Designing a nanobody against a Nocardia cupin protein

The target was a cupin type-2 domain-containing protein from Nocardia, or possibly one domain of it, with this sequence: MIPGYEPALRPNPAPATGTASRVLLRLRLGRREVVVRHTVIAPGGSSGWHYHDGTLVVLVARGTLDHPYADGVPVTYRRPRVFREPSGPANSHVARNGGRDPVTLFVLYLNPAGSPLSRSVDPPPGLAP

Its site consisted mostly of loops, rich in proline and other small residues. The binder was a nanobody of 125 residues, which started as: QVQLQESGGGLVQPGGSLRLSCAASGFTFGDYIMSWVRQAPGEGREWVSYIFPSGGYIYYADSVKGRFTIARDNVKNTLYLLMDSLKSDDTAVYYCARLRRGGGGRNPLSGLDVWGQGTQVTVSS

A model of the two together, with the target as the first chain:
């Protein structure tokens, strides 16, 4: 028995709540796909914990985005802000709106063709959905 | 000085088990995602597993899922890999590695910034 092992016993990720999105552009170029989405996160809303297969470029156009990572690093992005979101499960995160105004995002996905835009994961132990 | 030192490698028969350890020093071990990586003779490095600081998130390569178990002891600053149901394909040097913050993108080997010297695992048929 390996000391300190804590198996993942929570297979059901929390769903996104208080979010609305629409695709503004989807372009498939062979093995690559470019998607632009417009996303609004209402006060108290959350994307749920997830990661991406591709790199994103995100514009925070309105509000303050709470963006904690699963390894415990807290991140906050206030408008106007552009940031890159790295891919992979090591960069699992959640996008939340803890403020009183809507958070508005424009998200550029530089994605492998055929991959989903995100992959849901359970909340890290001890962290809120 | 940041160091990682693997131990526990050896020769085993197919179907056997082996437990690898990795002692960490010179950094706050409990703050980092830790990884096992292996390299078979004449091949590139293959990512094996990640374990997050809390031990709650664990990821495995498909090639080892269900047979290998990663764990960590943040009090003893030690990373473990329990290998069961070993096959000849598992013959490799096994490395313990630390993932820098923001690493591990699409390529899970990206951003591994501290490596041990490796320990040899040989599965002979």
């Amino acid at each position: 028995m390996i000391p300190g092992y804590e198996p993942a016993l929570r297979p059901n990720p929390a769903p996104a709540t208080g979010t609305a999105s629409r695709v503004l552009l989807r372009l498939r170029l062979g093995r690559r796909e470019v998607v632009v989405r417009h996303t609004v996160i209402a006060p108290g809303g959350s994307s749920g914990w997830h990661y991406h297969d591709g790199t994103l470029v995100v514009l925070v156009a309105r509000g303050t985005l709470d963006h904690p990572y699963a390894d415990g690093v807290p991140v906050t992005y206030r408008r106007p802000r552009v940031f890159r979101e790295p891919s992979g499960p090591a960069n699992s995160h959640v996008a939340r709106n803890g403020g009183r105004d809507p958070v508005t995002l424009f998200v550029l996905y530089l994605n492998p063709a055929g991959s989903p835009l995100s992959r849901s994961v359970d909340p890290p132990p001890g962290l809120a959905p | 000085q940041v160091q990682l030192q693997e131990s526990g490698g050896g020769l085993v028969q197919p179907g056997g088990s082996l437990r690898l350890s990795c002692a960490a020093s010179g950094f706050t071990f409990g703050d980092y995602i830790m990884s096992w990586v292996r390299q078979a003779p004449g091949e590139g490095r293959e990512w094996v597993s990640y374990i997050f600081p809390s031990g709650g998130y664990i990821y495995y390569a498909d090639s080892v899922k269900g047979r290998f178990t990663i764990a960590r002891d943040n009090v003893k600053n030690t990373l473990y890999l329990l290998m069961d149901s070993l096959k000849s394909d598992d013959t490799a040097v096994y490395y313990c590695a630390r993932l820098r913050r923001g690493g591990g993108g699409r390529n899970p080997l990206s951003g591994l910034d501290v490596w041990g010297q490796g320990t040899q695992v040989t599965v002979s048929s």

Residues are numbered sequentially along each chain, not by an antibody scheme. All structures and outcomes here were computed predictions, untested by experiment.

At the start, the binder's Ile33 in CDR1 and Tyr50, Phe52 and Pro53 in CDR2 gathered around target Ala70, Asp71 and Ala90. From CDR3, Arg101 formed a salt bridge with target Asp71. Each variant was built on the running best, initially this starting design.

The first variant carried Gly55→Tyr in CDR2, where the glycine had no lasting contact with the target. Our calculations indicated that the substitution disfavored complex formation. The variant could not be placed reliably on the target, and the contacts did not explain why.

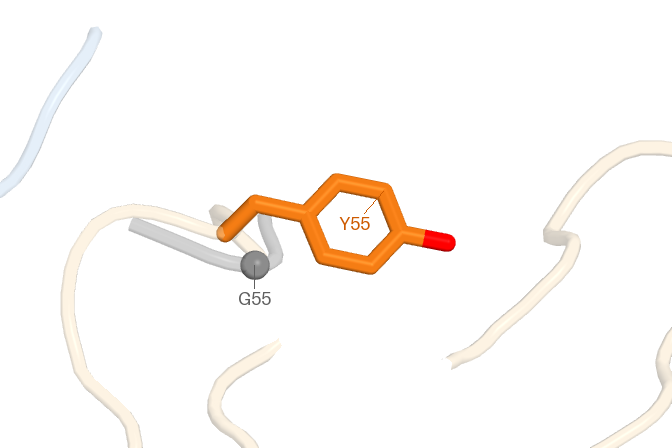
Gly55→Tyr, with the old side chain in gray and the new in orange; target residues, blue in close-ups, are too distant to appear here. These views use one predicted model apiece and draw its polar contacts as dashes; some don't hold up in repeat predictions, and the text doesn't count them.

Gly104→Thr changed a CDR3 glycine that grazed target Ser87 and Gly88. Against the running best, predicted binding was weaker. No dependable binding geometry emerged, perhaps because a β-branched threonine restricted the shapes the loop could take.

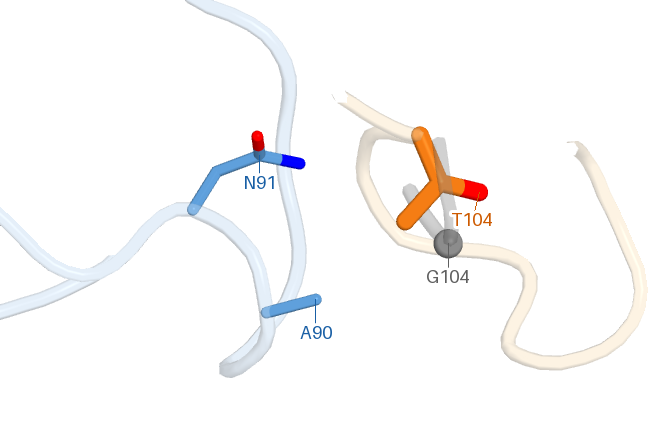
Gly104→Thr laid onto the earlier design's pose, with target Ala90 and Asn91.

Tyr57→Leu replaced a CDR2 tyrosine that lay against target Ala70, Val121 and Pro124 and hydrogen-bonded to the backbone of Asp122. Carrying leucine, the modelled complex appeared less stable than the running best. Its arrangement was uncertain, but leucine has neither a flat ring to rest against proline nor a hydroxyl, and either loss could have mattered.

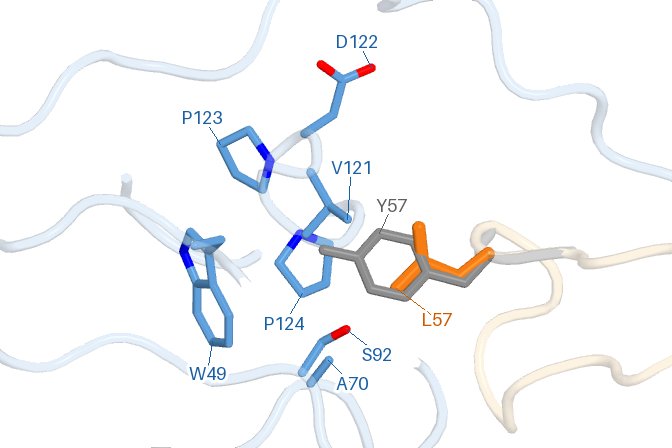
Tyr57→Leu laid onto the earlier pose, with target residues including Ala70, Val121, Asp122 and Pro124.

Gly105→Tyr altered a CDR3 glycine in light contact with target Ser87, Gly88 and Asn91. With tyrosine installed, the nanobody was expected to be an inferior binder. Its new contacts could not be assigned; possibly there was no room for a ring so near the target loop.

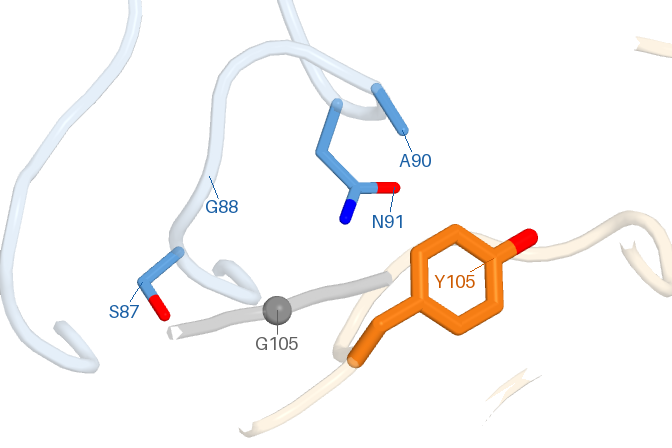
Gly105→Tyr superimposed on the earlier pose, with target Ser87, Gly88, Ala90 and Asn91.

Gly103→Pro changed a CDR3 residue whose backbone hydrogen-bonded to target Asn91. The calculations indicated that proline made complex formation less favorable. The binder's position was left unresolved. Proline lacks an amide hydrogen and constrains the backbone, and either feature might have disrupted that bond.

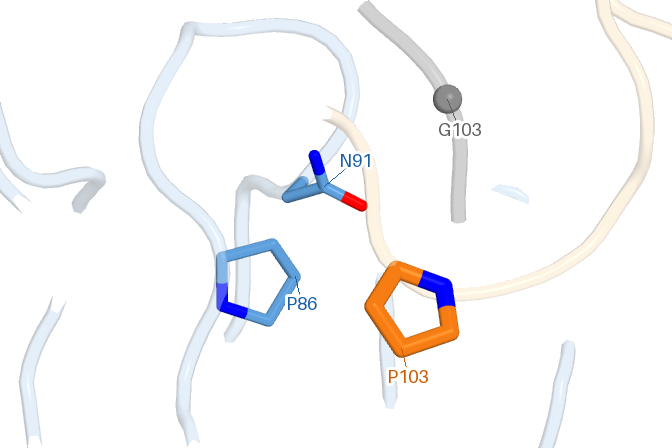
Gly103→Pro laid onto the earlier pose, with target Pro86 and Asn91.

Gly105→Leu put an aliphatic side chain on the glycine that brushed target Ser87, Gly88 and Asn91. Compared with the running best, binding was computed to be weaker. As with tyrosine, no reliable placement emerged, suggesting that the difficulty went beyond aromatic rings.

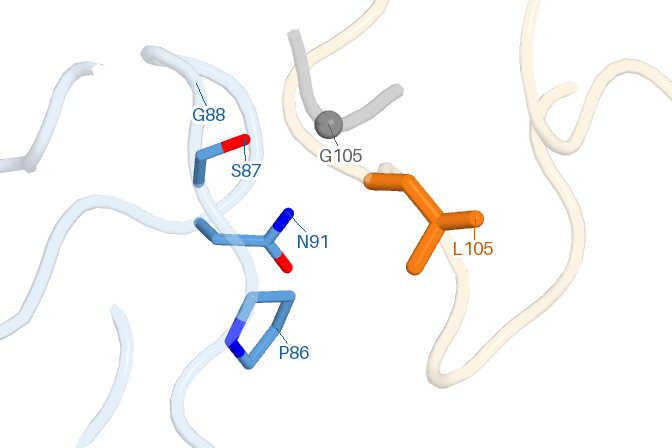
Gly105→Leu superimposed on the earlier pose, with target Pro86, Ser87, Gly88 and Asn91.

Tyr57→Arg exchanged the tyrosine that contacted target Ala70, Val121, Asp122 and Pro124 for a long, charged side chain. The predicted complex appeared less stable than the running best, still the starting design. Its geometry was poorly defined. Arginine can donate hydrogen bonds and leucine can pack, but the position seemed to prefer tyrosine's rigid ring and hydroxyl together.

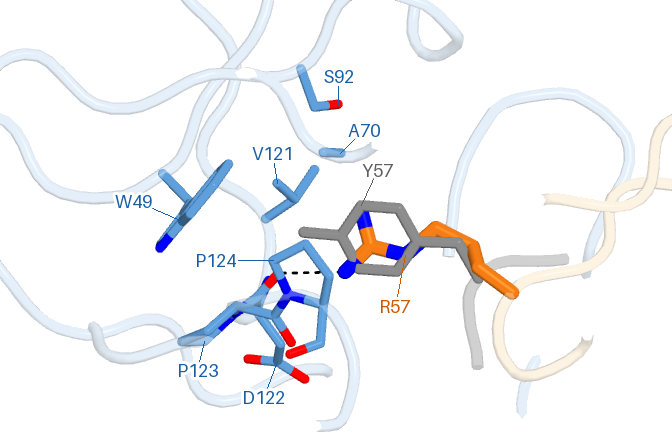
Tyr57→Arg, with target residues including Trp49, Ala70, Asp122 and Pro124.

Tyr59→Met replaced a CDR2 tyrosine that rested on target Pro89. With methionine installed, the nanobody was predicted to be a far superior binder, and it became the running best. Met59 kept the Pro89 contact and also reached Tyr5, Glu6 and Pro7 near the start of the target chain.

The interface changed elsewhere too. Binder Tyr57 gained contact with target Pro7, binder Asp62 met target Pro3, and the backbone of binder Gly105 hydrogen-bonded to target Tyr5. In exchange, Tyr57 left target Val121, and binder Arg106 lost its backbone hydrogen bond to target Ser87. A plausible reading is that the slimmer, flexible methionine let the target's N-terminal segment settle against the binder, while offering a nonpolar surface suited to its tyrosine and proline rings.

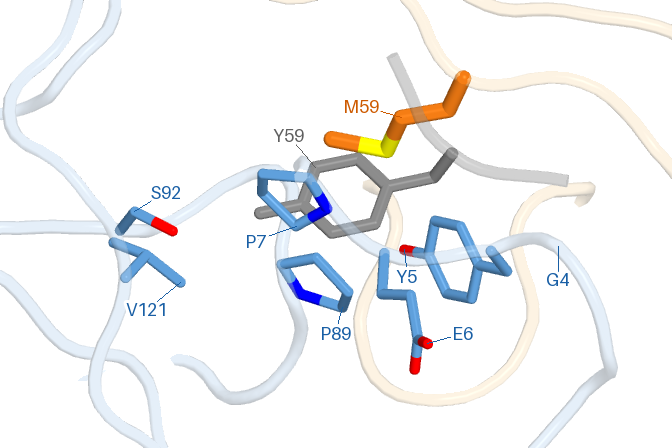
Tyr59→Met, with target residues including Tyr5, Glu6, Pro7 and Pro89.

On this Met59 background, Arg106→Gly removed a CDR3 side chain that lay against target Asp53 and Pro112, close to the like charge of target Arg32. Our calculations indicated that the substitution strongly disfavored complex formation. Gly106 regained the backbone bond to target Ser87, but binder Trp47, Tyr50 and Tyr57 lost their respective contacts with target Gly4, Tyr5 and Pro7. Despite the nearby positive charge, arginine may have held the binder in an orientation that engaged the N-terminal segment.

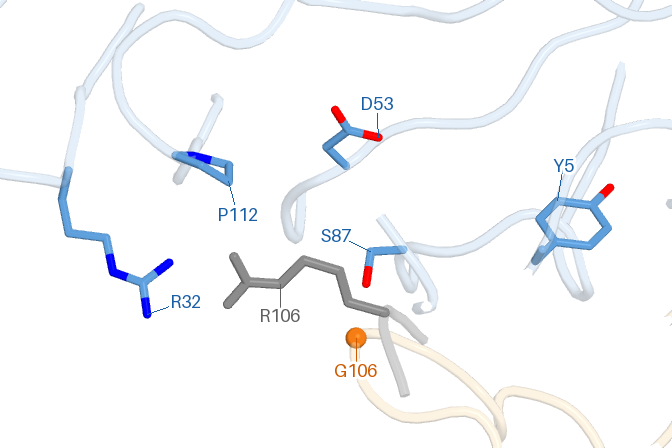
Arg106→Gly, with target Tyr5, Arg32, Asp53, Ser87 and Pro112.

Pro108→Trp enlarged a CDR3 residue nestled against target Ile2 and Tyr5. Against the running best, predicted binding was much weaker. No trustworthy arrangement was found; the large indole may have crowded these residues, or the loop may have needed proline's rigidity.

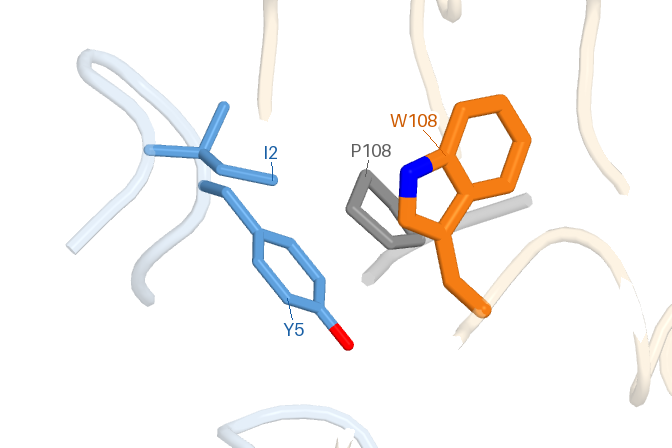
Pro108→Trp laid onto the earlier pose, with target Ile2 and Tyr5.

Gly56→Phe added a ring to a CDR2 position that only skimmed target Pro125. Carrying it, the modelled complex appeared far less stable than the running best. Phe56 still hardly met Pro125, while neighboring Tyr57 lost its hydrogen bond to the backbone of target Asp122. Glycine probably allowed a loop shape that positioned the tyrosine.

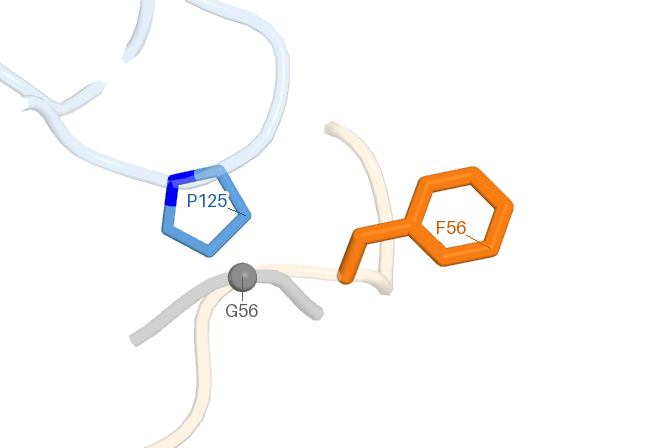
Gly56→Phe, with target Pro125.

Pro108→Ile placed a branched aliphatic residue where proline touched target Ile2 and Tyr5. With it installed, the nanobody was expected to be a markedly inferior binder. It could not be positioned with confidence. Since neither isoleucine nor tryptophan served, proline's compact shape or backbone constraint likely mattered more than hydrophobicity alone.

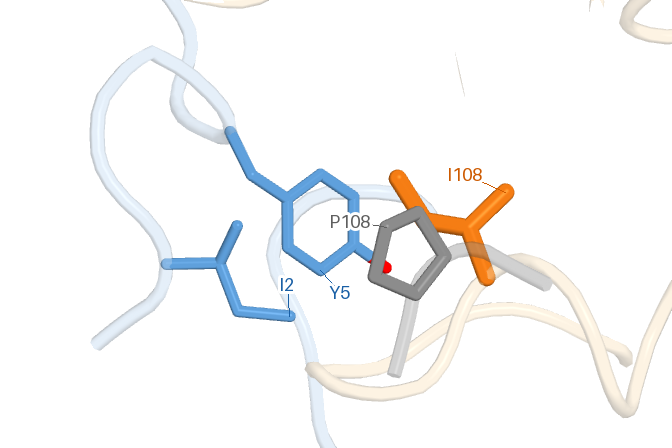
Pro108→Ile superimposed on the earlier pose, with target Ile2 and Tyr5.

Gly105→Trp changed the glycine whose backbone now hydrogen-bonded to target Tyr5. The calculations indicated that complex formation was much less favorable. The new contacts were uncertain, but as with tyrosine and leucine, added bulk may have kept CDR3 from approaching closely.

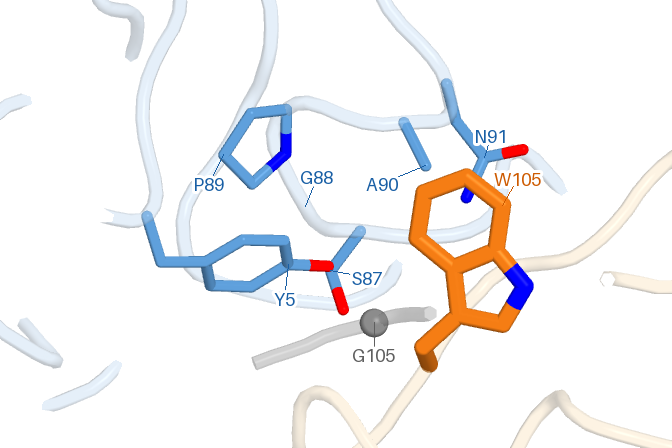
Gly105→Trp laid onto the earlier pose, with target Tyr5 and Ser87 through Asn91.

Ser54→Met lengthened a CDR2 residue in marginal contact with target Pro125. Compared with the running best, predicted binding was stronger, and Met54 was carried forward alongside Met59. The methionine made no persistent contact with the target, so the contacts did not explain the gain.

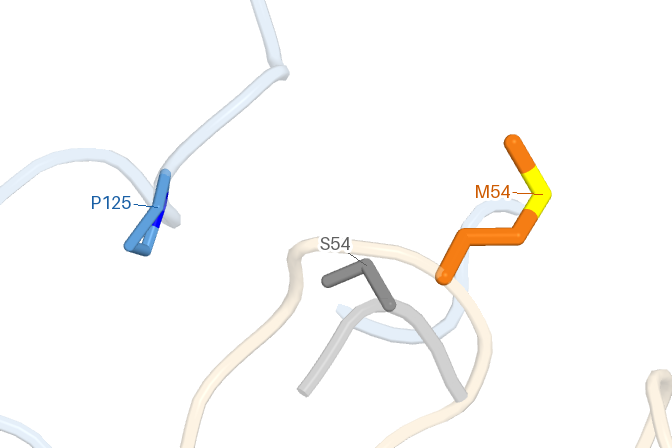
Ser54→Met, with target Pro125.

Gly105→Pro introduced a cyclic residue at the point of the backbone bond to target Tyr5. The computed complex appeared far less stable than the new running best. No clear binding mode emerged. Taken with tyrosine, leucine and tryptophan, this suggested that the position depended on glycine's small size or backbone freedom.

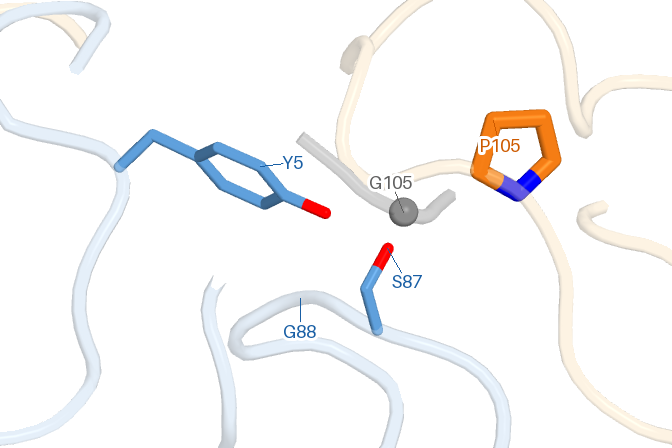
Gly105→Pro superimposed on the earlier pose, with target Tyr5, Ser87 and Gly88.

Gly102→Ser added a small polar side chain to a CDR3 glycine that grazed target Pro86 and Asn91. With serine installed, the nanobody was predicted to be a much poorer binder. Its placement was unreliable. Such faint original contacts hardly explained the loss, which might instead have reflected backbone angles that suit glycine.

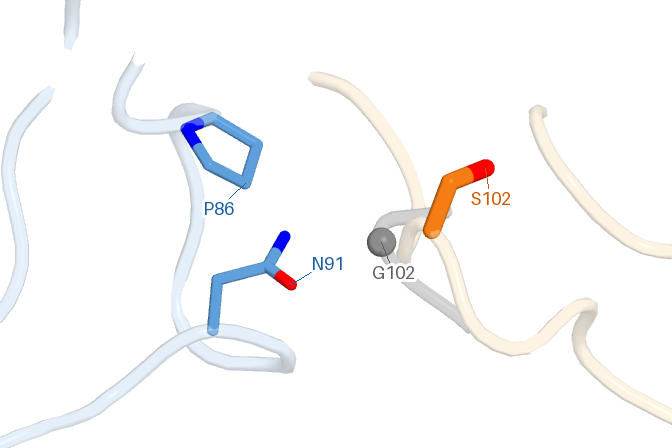
Gly102→Ser laid onto the earlier pose, with target Pro86 and Asn91.

The best design overall carried Ser54→Met + Tyr59→Met. It had a confidently modelled interface and was predicted to bind far better than the start. Its sequence was: QVQLQESGGGLVQPGGSLRLSCAASGFTFGDYIMSWVRQAPGEGREWVSYIFPMGGYIMYADSVKGRFTIARDNVKNTLYLLMDSLKSDDTAVYYCARLRRGGGGRNPLSGLDVWGQGTQVTVSS

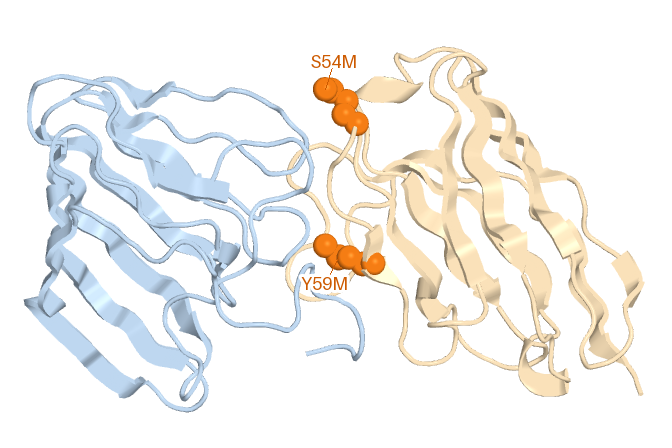
The whole final complex, with the target in pale blue, the binder in pale orange, and the Met54 and Met59 side chains as orange spheres.

For this target, the predictions favored a binder that engaged the N-terminal segment, Ile2 to Pro7, together with the loops around Asp71, Ala90 and Asp122. On the binder, that meant a flexible, nonpolar methionine at 59, with Trp47, Tyr50, Asp62 and Pro108 also meeting the segment. Tyrosine's ring and hydroxyl were preferred at 57, arginine over glycine at 106, and, for unclear reasons, methionine over serine at 54. The nonpolar Ile33, Phe52 and Pro53 and the salt bridge from Arg101 to target Asp71 persisted in the final interface, although no variant tested them.

The predictions also favored keeping the binder's glycines at 55, 56 and 102 to 105, where Gly103 and Gly105 reached target Asn91 and Tyr5 through backbone hydrogen bonds. They argued against treating these glycines as empty space to fill, against stiffening 103 or 105 with proline, and against trading Pro108 for a larger hydrophobic residue.